# Mutating a minibinder against hydroxymyristoyl-ACP dehydratase

The chosen site on hydroxymyristoyl-ACP dehydratase, an enzyme of fatty acid synthesis from Pseudomonadota, poses a problem of mixed chemistry. Leucines and a strand backbone lie among arginines and glutamates, so a binder must cover nonpolar surface while accommodating charges and hydrogen-bonding groups. All structures and outcomes here are computed, with no experimental measurement behind them.

The target sequence: MLMTRGALTDLIPHAGTMCLLDGVLSWDRNRIRCIARSHRDPDNPLRHAGRLAALCGVEYASQAMAVHGGLTGGGTRPAAGYLASLRDLACRVERLDDLVDDLIIEAENLTGEGSRVIYAFSVTAAGRELLNGRAAVVIDAGIADLGAA

The starting binder, of 69 residues: MRLKFKSIEEMKAFGKRIAEKNNATLEPTPFPNVFIIRFPDDRSLVFLATPKPPEPSYTGADFDPEAYR

Predicted starting complex, target first:
């Protein structure tokens, strides 16, 4: 475990239950692996009627990408960014809240130009892929490009 | 991706507007707080909401509606 939940809250803007990740297992210039247990938390803010939709895994992936951006940007909170689109989204389960195993979130920067970055991402549990896809992320280095801040 | 919405109904109305402007499909899921917009060029967006507005997202930016106007 390279970073714990406490350190993660310095790299993303949310505290409390909106910080979905529990730690960073490994990272380098192009990739990050995170661990999460919050899918089992009944207070998870993304639950509806007690259930956590598997597509909420996109938010777990988005937070991992944000953490990766902060780490590759010198260990400070990253500039504001947003998820512009997804491609090749595959989801193999309906819900996450009934999974007993930890979630492993992986994101790999495949190459971006300027302030636009493409990540491949996956969410797995016990070696089983639950959700995977590619995300286009727009990163605004402190200046609102299209109103993202 | 989340937007700053007061309700699930407001989020769905916004998603419907985006889908109409882009000749895209708003696809519901079995979960009322989650839906997908599918574009003709195989892009998609996933909208997530709660019954109460959440705190701001991890970056301070949730979704840029101008990217899809």
């Amino acid at each position: 475990m390279l970073m714990t939940r406490g350190a993660l809250t310095d790299l993303i803007p949310h505290a409390g239950t909106m910080c979905l990740l529990d730690g960073v297992l490994s990272w380098d210039r192009n990739r990050i692996r995170c661990i999460a247990r919050s899918h089992r938390d009944p207070d998870n803010p993304l639950r509806h009627a007690g259930r956590l939709a598997a597509l909420c895994g996109v938010e777990y992936a988005s937070q991992a990408m944000a953490v990766h951006g902060g780490l590759t940007g010198g260990g400070t909170r990253p500039a504001a960014g947003y998820l512009a689109s997804l491609r090749d989204l595959a989801c193999r389960v309906e819900r996450l809240d009934d999974l007993v195993d930890d979630l492993i979130i992986e994101a790999e920067n495949l190459t971006g130009e300027g302030s636009r970055v493409i990540y491949a991402f996956s969410v797995t549990a016990a070696g089983r892929e639950l959700l995977n896809g590619r995300a286009a992320v727009v990163i605004d280095a402190g200046i609102a490009d299209l109103g993202a801040a | 991706m989340r937007l700053k919405f007061k309700s699930i109904e407001e989020m769905k109305a916004f998603g419907k507007r985006i889908a109409e402007k882009n000749n895209a499909t708003l696809e519901p899921t079995p979960f009322p707080n989650v839906f997908i917009i599918r574009f003709p060029d195989d892009r998609s967006l996933v909208f997530l909401a709660t019954p109460k507005p959440p705190e701001p997202s991890y970056t301070g930016a949730d979704f840029d509606p101008e990217a899809y106007r």

Initially, the binder's S44 pairs with the backbone of target L86, its V34, I36 and V46 gather around target L55, and its loop from F31 to N33 meets target L46, H48 and neighbouring residues. Each design is compared with the incumbent, the best design so far. Mutations always refer to the binder.

## T50L

With T50L, predicted binding goes down. Threonine and leucine at this strand position both touch target L46, so the larger side chain finds no new partner. The pose shifts, bringing binder D42 near the like-charged target D88. Leucine may be too bulky here, and the starting design remains the incumbent.

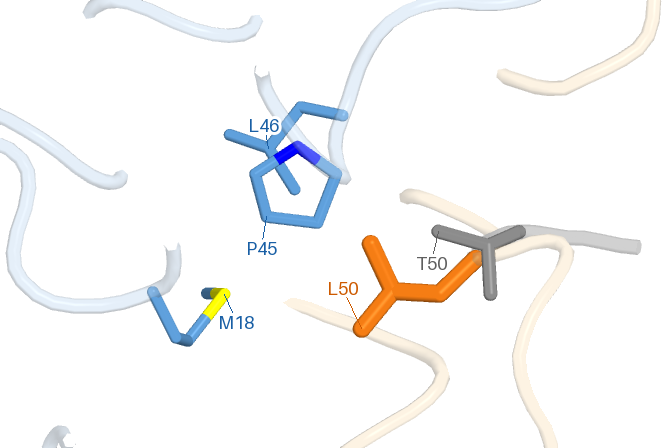
T50L beside target M18, P45 and L46, with the old side chain gray, the new one orange and target residues blue. Here and below, any dashes link polar atoms that lie close in one sampled model; some don't hold up in repeat predictions, and the text doesn't count them.

## R43L + E55K

The expectation is that R43L + E55K weakens binding. In the incumbent, R43 lies against target S85 and R87 despite the repulsion between arginines, while E55 makes a backbone hydrogen bond to target H14. The variant cannot be placed reliably on the target, so neither mutation can be singled out. Both are discarded.

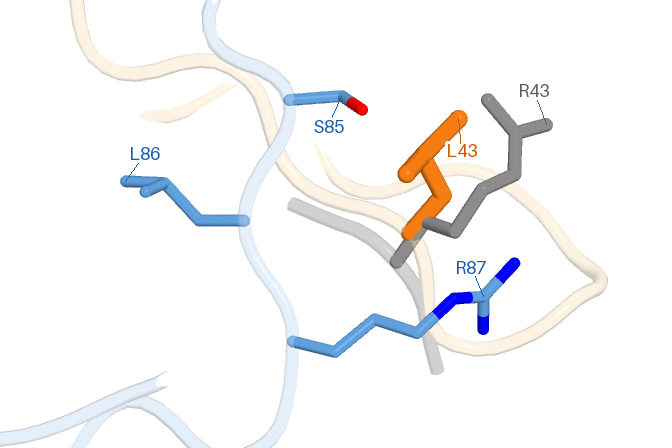
R43L with target S85, L86 and R87.

## S57F

After S57F, the binder is predicted to gain affinity over the incumbent. The loop serine only grazes target P13, and the phenylalanine has no persistent partner on the target. The pose shifts, but the contacts do not explain the gain. S57F is carried forward.

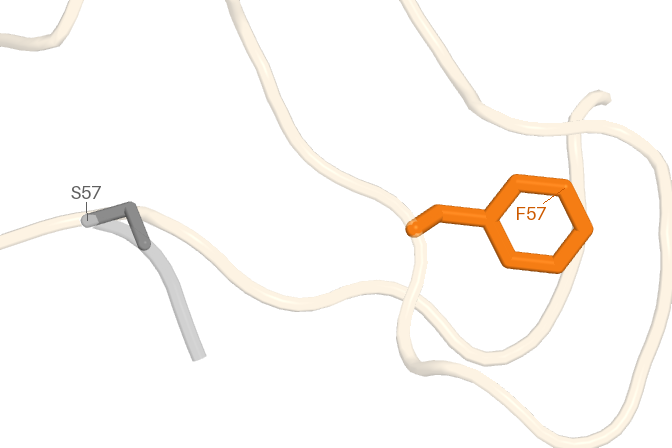
S57F, with the old binder laid onto the new pose and no target residue close enough to draw.

## V46H + Y58D

After V46H + Y58D, the modelled binder holds the target far more loosely than the incumbent does. V46 rests against target L86, whereas Y58 by now has no stable contact. No dependable pose emerges for the variant. A larger, polar histidine plausibly suits the leucine surface poorly, although the aspartate may also contribute. The pair is rejected.

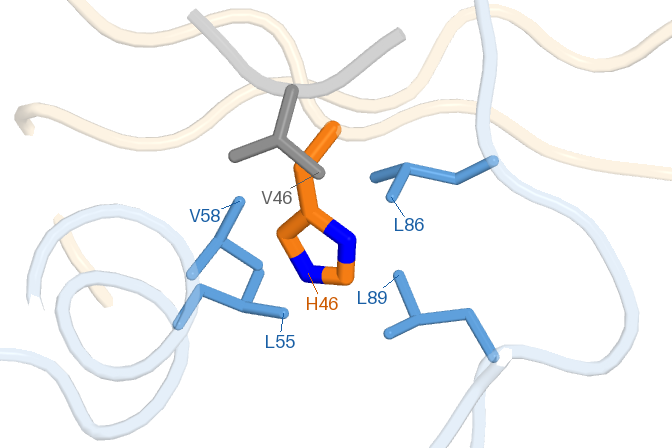
V46H near target L55, V58, L86 and L89, with the variant laid onto the earlier design's pose.

## F31M

For F31M, computed binding falls. The loop phenylalanine spans target R51, A53 and E94; methionine keeps the first two but exchanges E94 for H48. A flat ring probably covers this surface better than a flexible chain, and F31 stays.

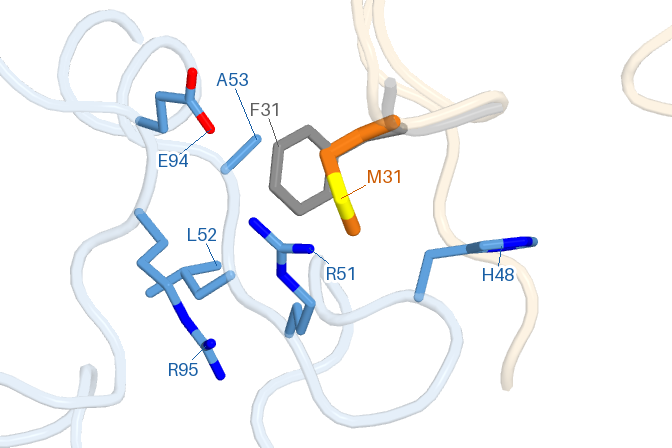
F31M among target H48, R51, L52, A53, E94 and R95.

## A49S + G60A

A49S + G60A is expected to leave binding about unchanged. S49 brushes target P45 as well as the L46 that alanine skims, and A60 reaches target E59, where glycine has no lasting contact. Binder D41 gains a salt bridge to target R87, and binder D64 engages target Y82. However, binder L48 and P51 lose target E59 and H48, respectively. These changes may cancel, and the incumbent stands.

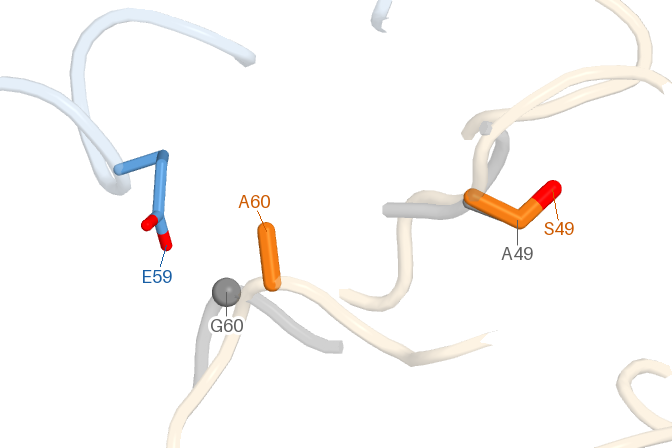
G60A and A49S, with target E59.

## S44V

S44V brings a predicted gain in affinity. Valine preserves the backbone hydrogen bond to target L86 and adds side-chain contact with target L86 and L89. Being nonpolar and β-branched, it suits both a strand and leucine neighbours, which likely explains the gain. Binder D41 also forms a salt bridge with target R87, and binder D64 meets target Y82. This design becomes the incumbent.

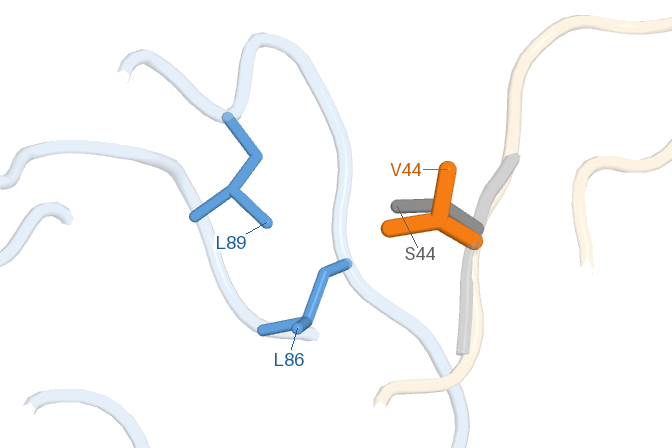
S44V beside target L86 and L89.

## D42G

With D42G, the binder is modelled as holding on about as tightly as the incumbent. Either residue makes only glancing contact with target L86 and R87, suggesting that the aspartate contributes little. The pose shifts and binder V44 loses target L89, without evident cost. The mutation is not kept.

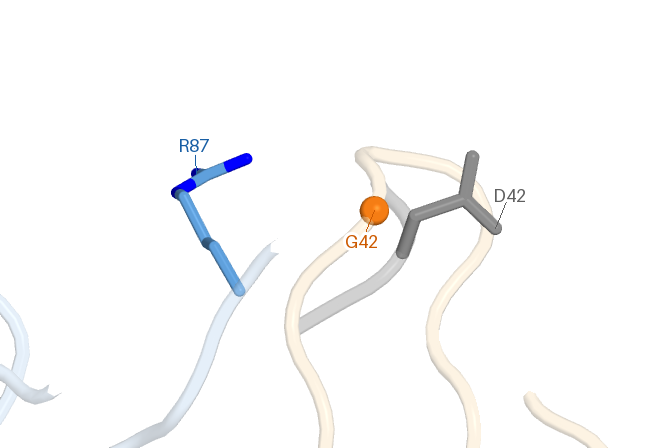
D42G next to target R87.

## T50A + P51K + T59V

Under T50A + P51K + T59V, predicted binding goes up. T50 touches only target P45 in the incumbent, whereas the smaller alanine meets both P45 and L46. K51 gives up proline's contacts with target R47 and H48 but forms a backbone hydrogen bond with target P45, perhaps because it has the amide hydrogen that proline lacks. Position 59 has no consistent contact either way. The strand's end may now sit closer, though no mutation is tested alone. All three are carried forward.

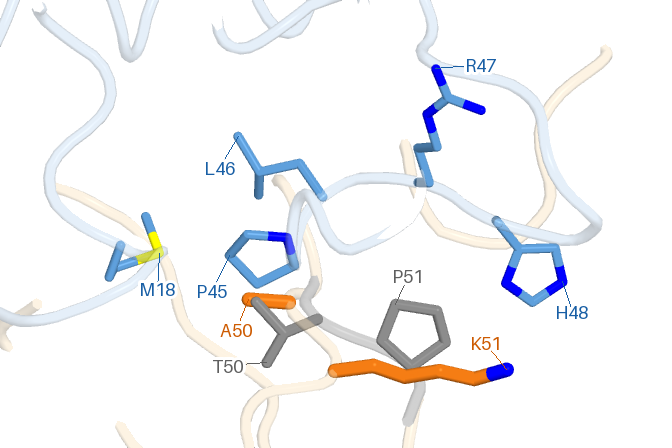
T50A and P51K with target M18, P45, L46, R47 and H48.

## E55Y

The prediction is that E55Y leaves binding much as it is. At this stage the loop glutamate has no regular target contact, and tyrosine finds none. E55 is retained.

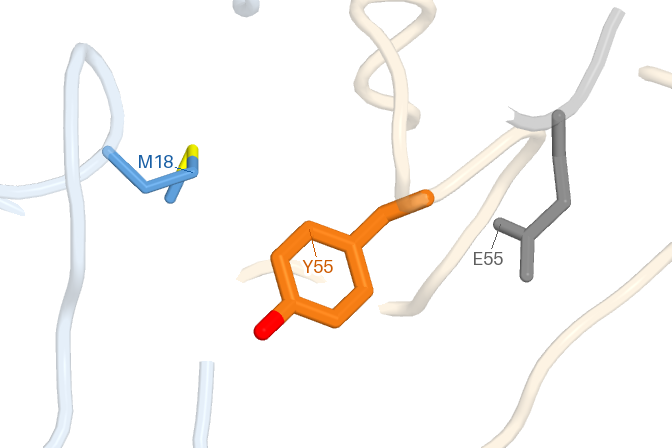
E55Y near target M18, with the old binder laid onto the new pose.

## I18V

After I18V, computed affinity is roughly level with the incumbent's. Neither residue at this position in the first helix engages the target, consistent with a neutral loss of one methyl group. I18 stays.

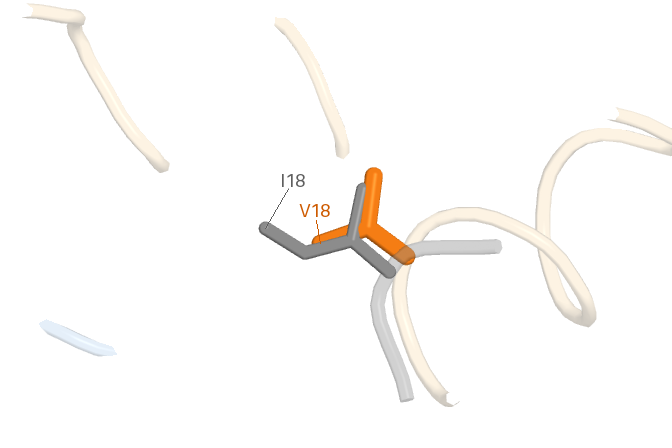
I18V, with no target residue close enough to draw.

## N22H

After N22H, the modelled grip on the target is about the same. This helical position also lacks a sustained contact, leaving either polar side chain without a target partner. The incumbent is unchanged.

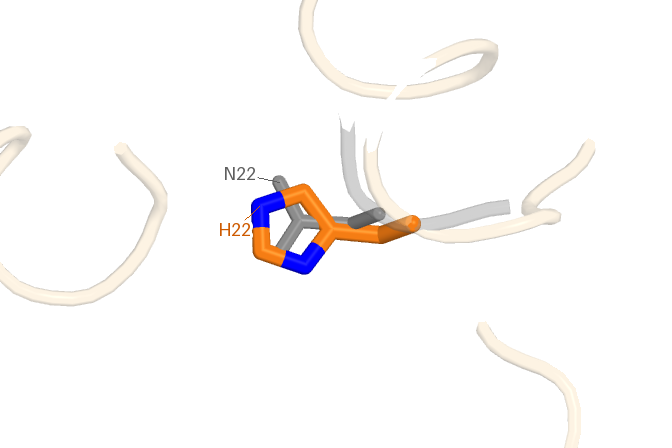
N22H, with no target residue near enough to show.

## N23G + P28K + D42G

For N23G + P28K + D42G, predicted binding holds roughly steady. Loop positions 23 and 28 make no enduring contact before or after, and position 42 again only skims target L86 and R87. Binder R43 loses its packing against target R87 with no apparent net penalty. None of the three is adopted.

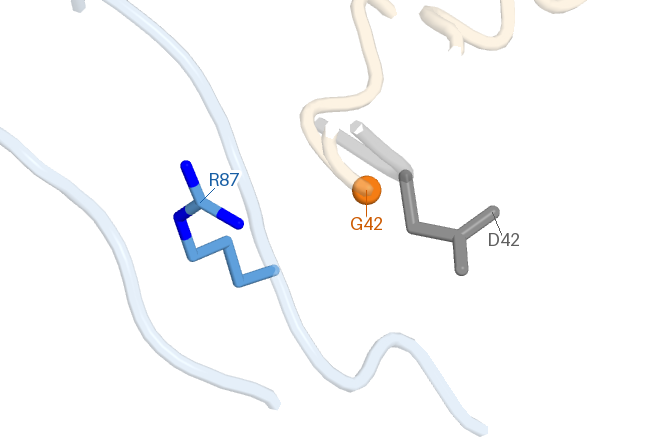
D42G and target R87.

## K12E + P54D

K12E + P54D is expected to strengthen binding. Neither the helical position 12 nor the loop position 54 contacts the target persistently, before or after, but binder A50 now reaches target M18. More negative charge might suit this arginine-bearing site, or replacing proline might let the loop settle; the contacts establish neither explanation. Both mutations enter the incumbent.

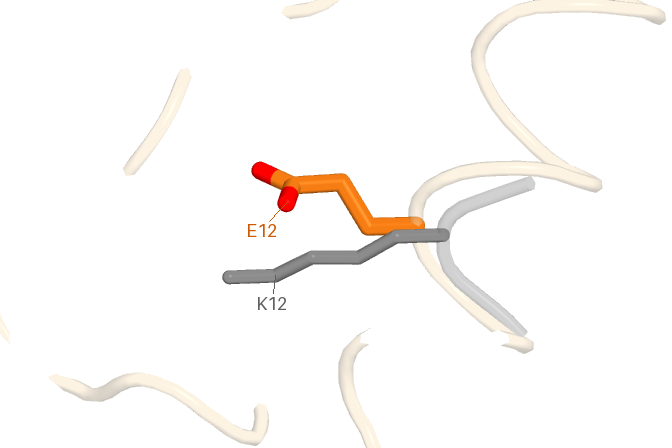
K12E, with no target residue close enough to draw.

## N33V + K52I + D62H

After N33V + K52I + D62H, the binder shows a predicted loss of affinity. V33 still touches target H48 but loses asparagine's hydrogen bond to the backbone of target L46. I52 keeps lysine's contact with target M18 and adds P45. D62 hydrogen-bonds to target S62 and the backbone of target E59, despite the latter's like charge, whereas histidine retains only the contact with target L83.

Elsewhere, binder D64 and P65 gain target A84 and Y82, respectively, but binder Y68 loses its hydrogen bond to the backbone of target A84. The added packing seems not to repay the lost hydrogen bonds, and the design is set aside.

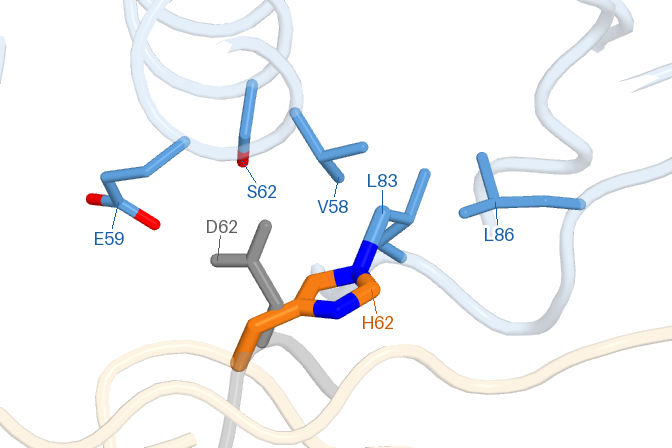
D62H with target V58, E59, S62, L83 and L86.

## F31Y + N33M + A50V

With F31Y + N33M + A50V, the binder is predicted to hold far more loosely than the incumbent. Y31 keeps target R51 and A53 but trades packing against target E94 for a hydrogen bond to its backbone. M33 keeps target H48 and loses the bond to target L46. V50 meets the same target M18, P45 and L46 as alanine, and binder D62 loses its bond to target S62. The missing hydrogen bonds and extra bulk at position 50 are plausible causes that cannot be separated. The incumbent stands.

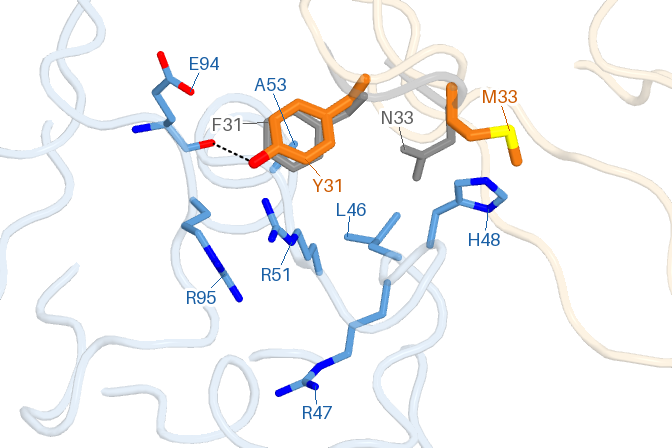
F31Y and N33M with target L46, R47, H48, R51, A53, E94 and R95.

## What the predictions favor at this site

The best design carries K12E + S44V + T50A + P51K + P54D + S57F + T59V. Its interface is modelled with confidence, and its predicted binding is far better than the starting design's.

Its sequence: MRLKFKSIEEMEAFGKRIAEKNNATLEPTPFPNVFIIRFPDDRVLVFLAAKKPDEPFYVGADFDPEAYR

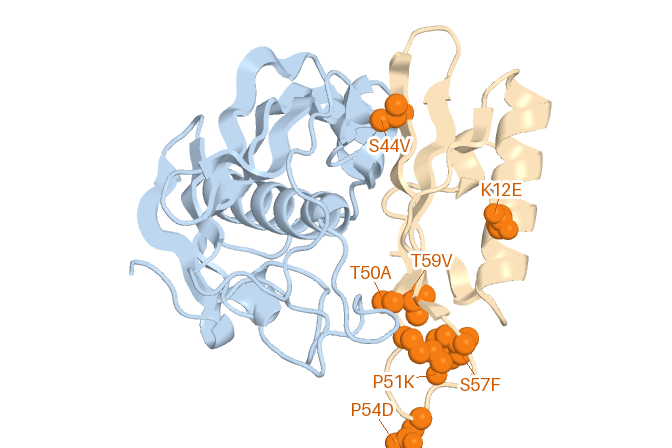
The final complex, with the target pale blue, the binder pale orange and side chains that differ from the start as orange spheres.

The predictions favor a binder strand secured by backbone hydrogen bonds, from position 44 to target L86 and from position 51 to target P45. Nonpolar side chains line this face: binder V44 and V46 against target L86, L48 against target C56, and V34 and I36 against target L55. A small residue appears best at position 50, facing target M18, P45 and L46.

Around this core, the models favor phenylalanine at 31, across target R51, A53 and E94. They also support keeping the binder's polar links: N33 to the backbone of target L46, D41 to target R87, D62 to target S62 and the E59 backbone, and Y68 to the backbone of target A84.

The predictions argue against leucine at 50 and methionine at 31. Less certainly, since the evidence comes from combined mutations, they discourage histidine at 46, valine at 50, proline at 51 and replacing N33 or D62 with side chains that give up their hydrogen bonds.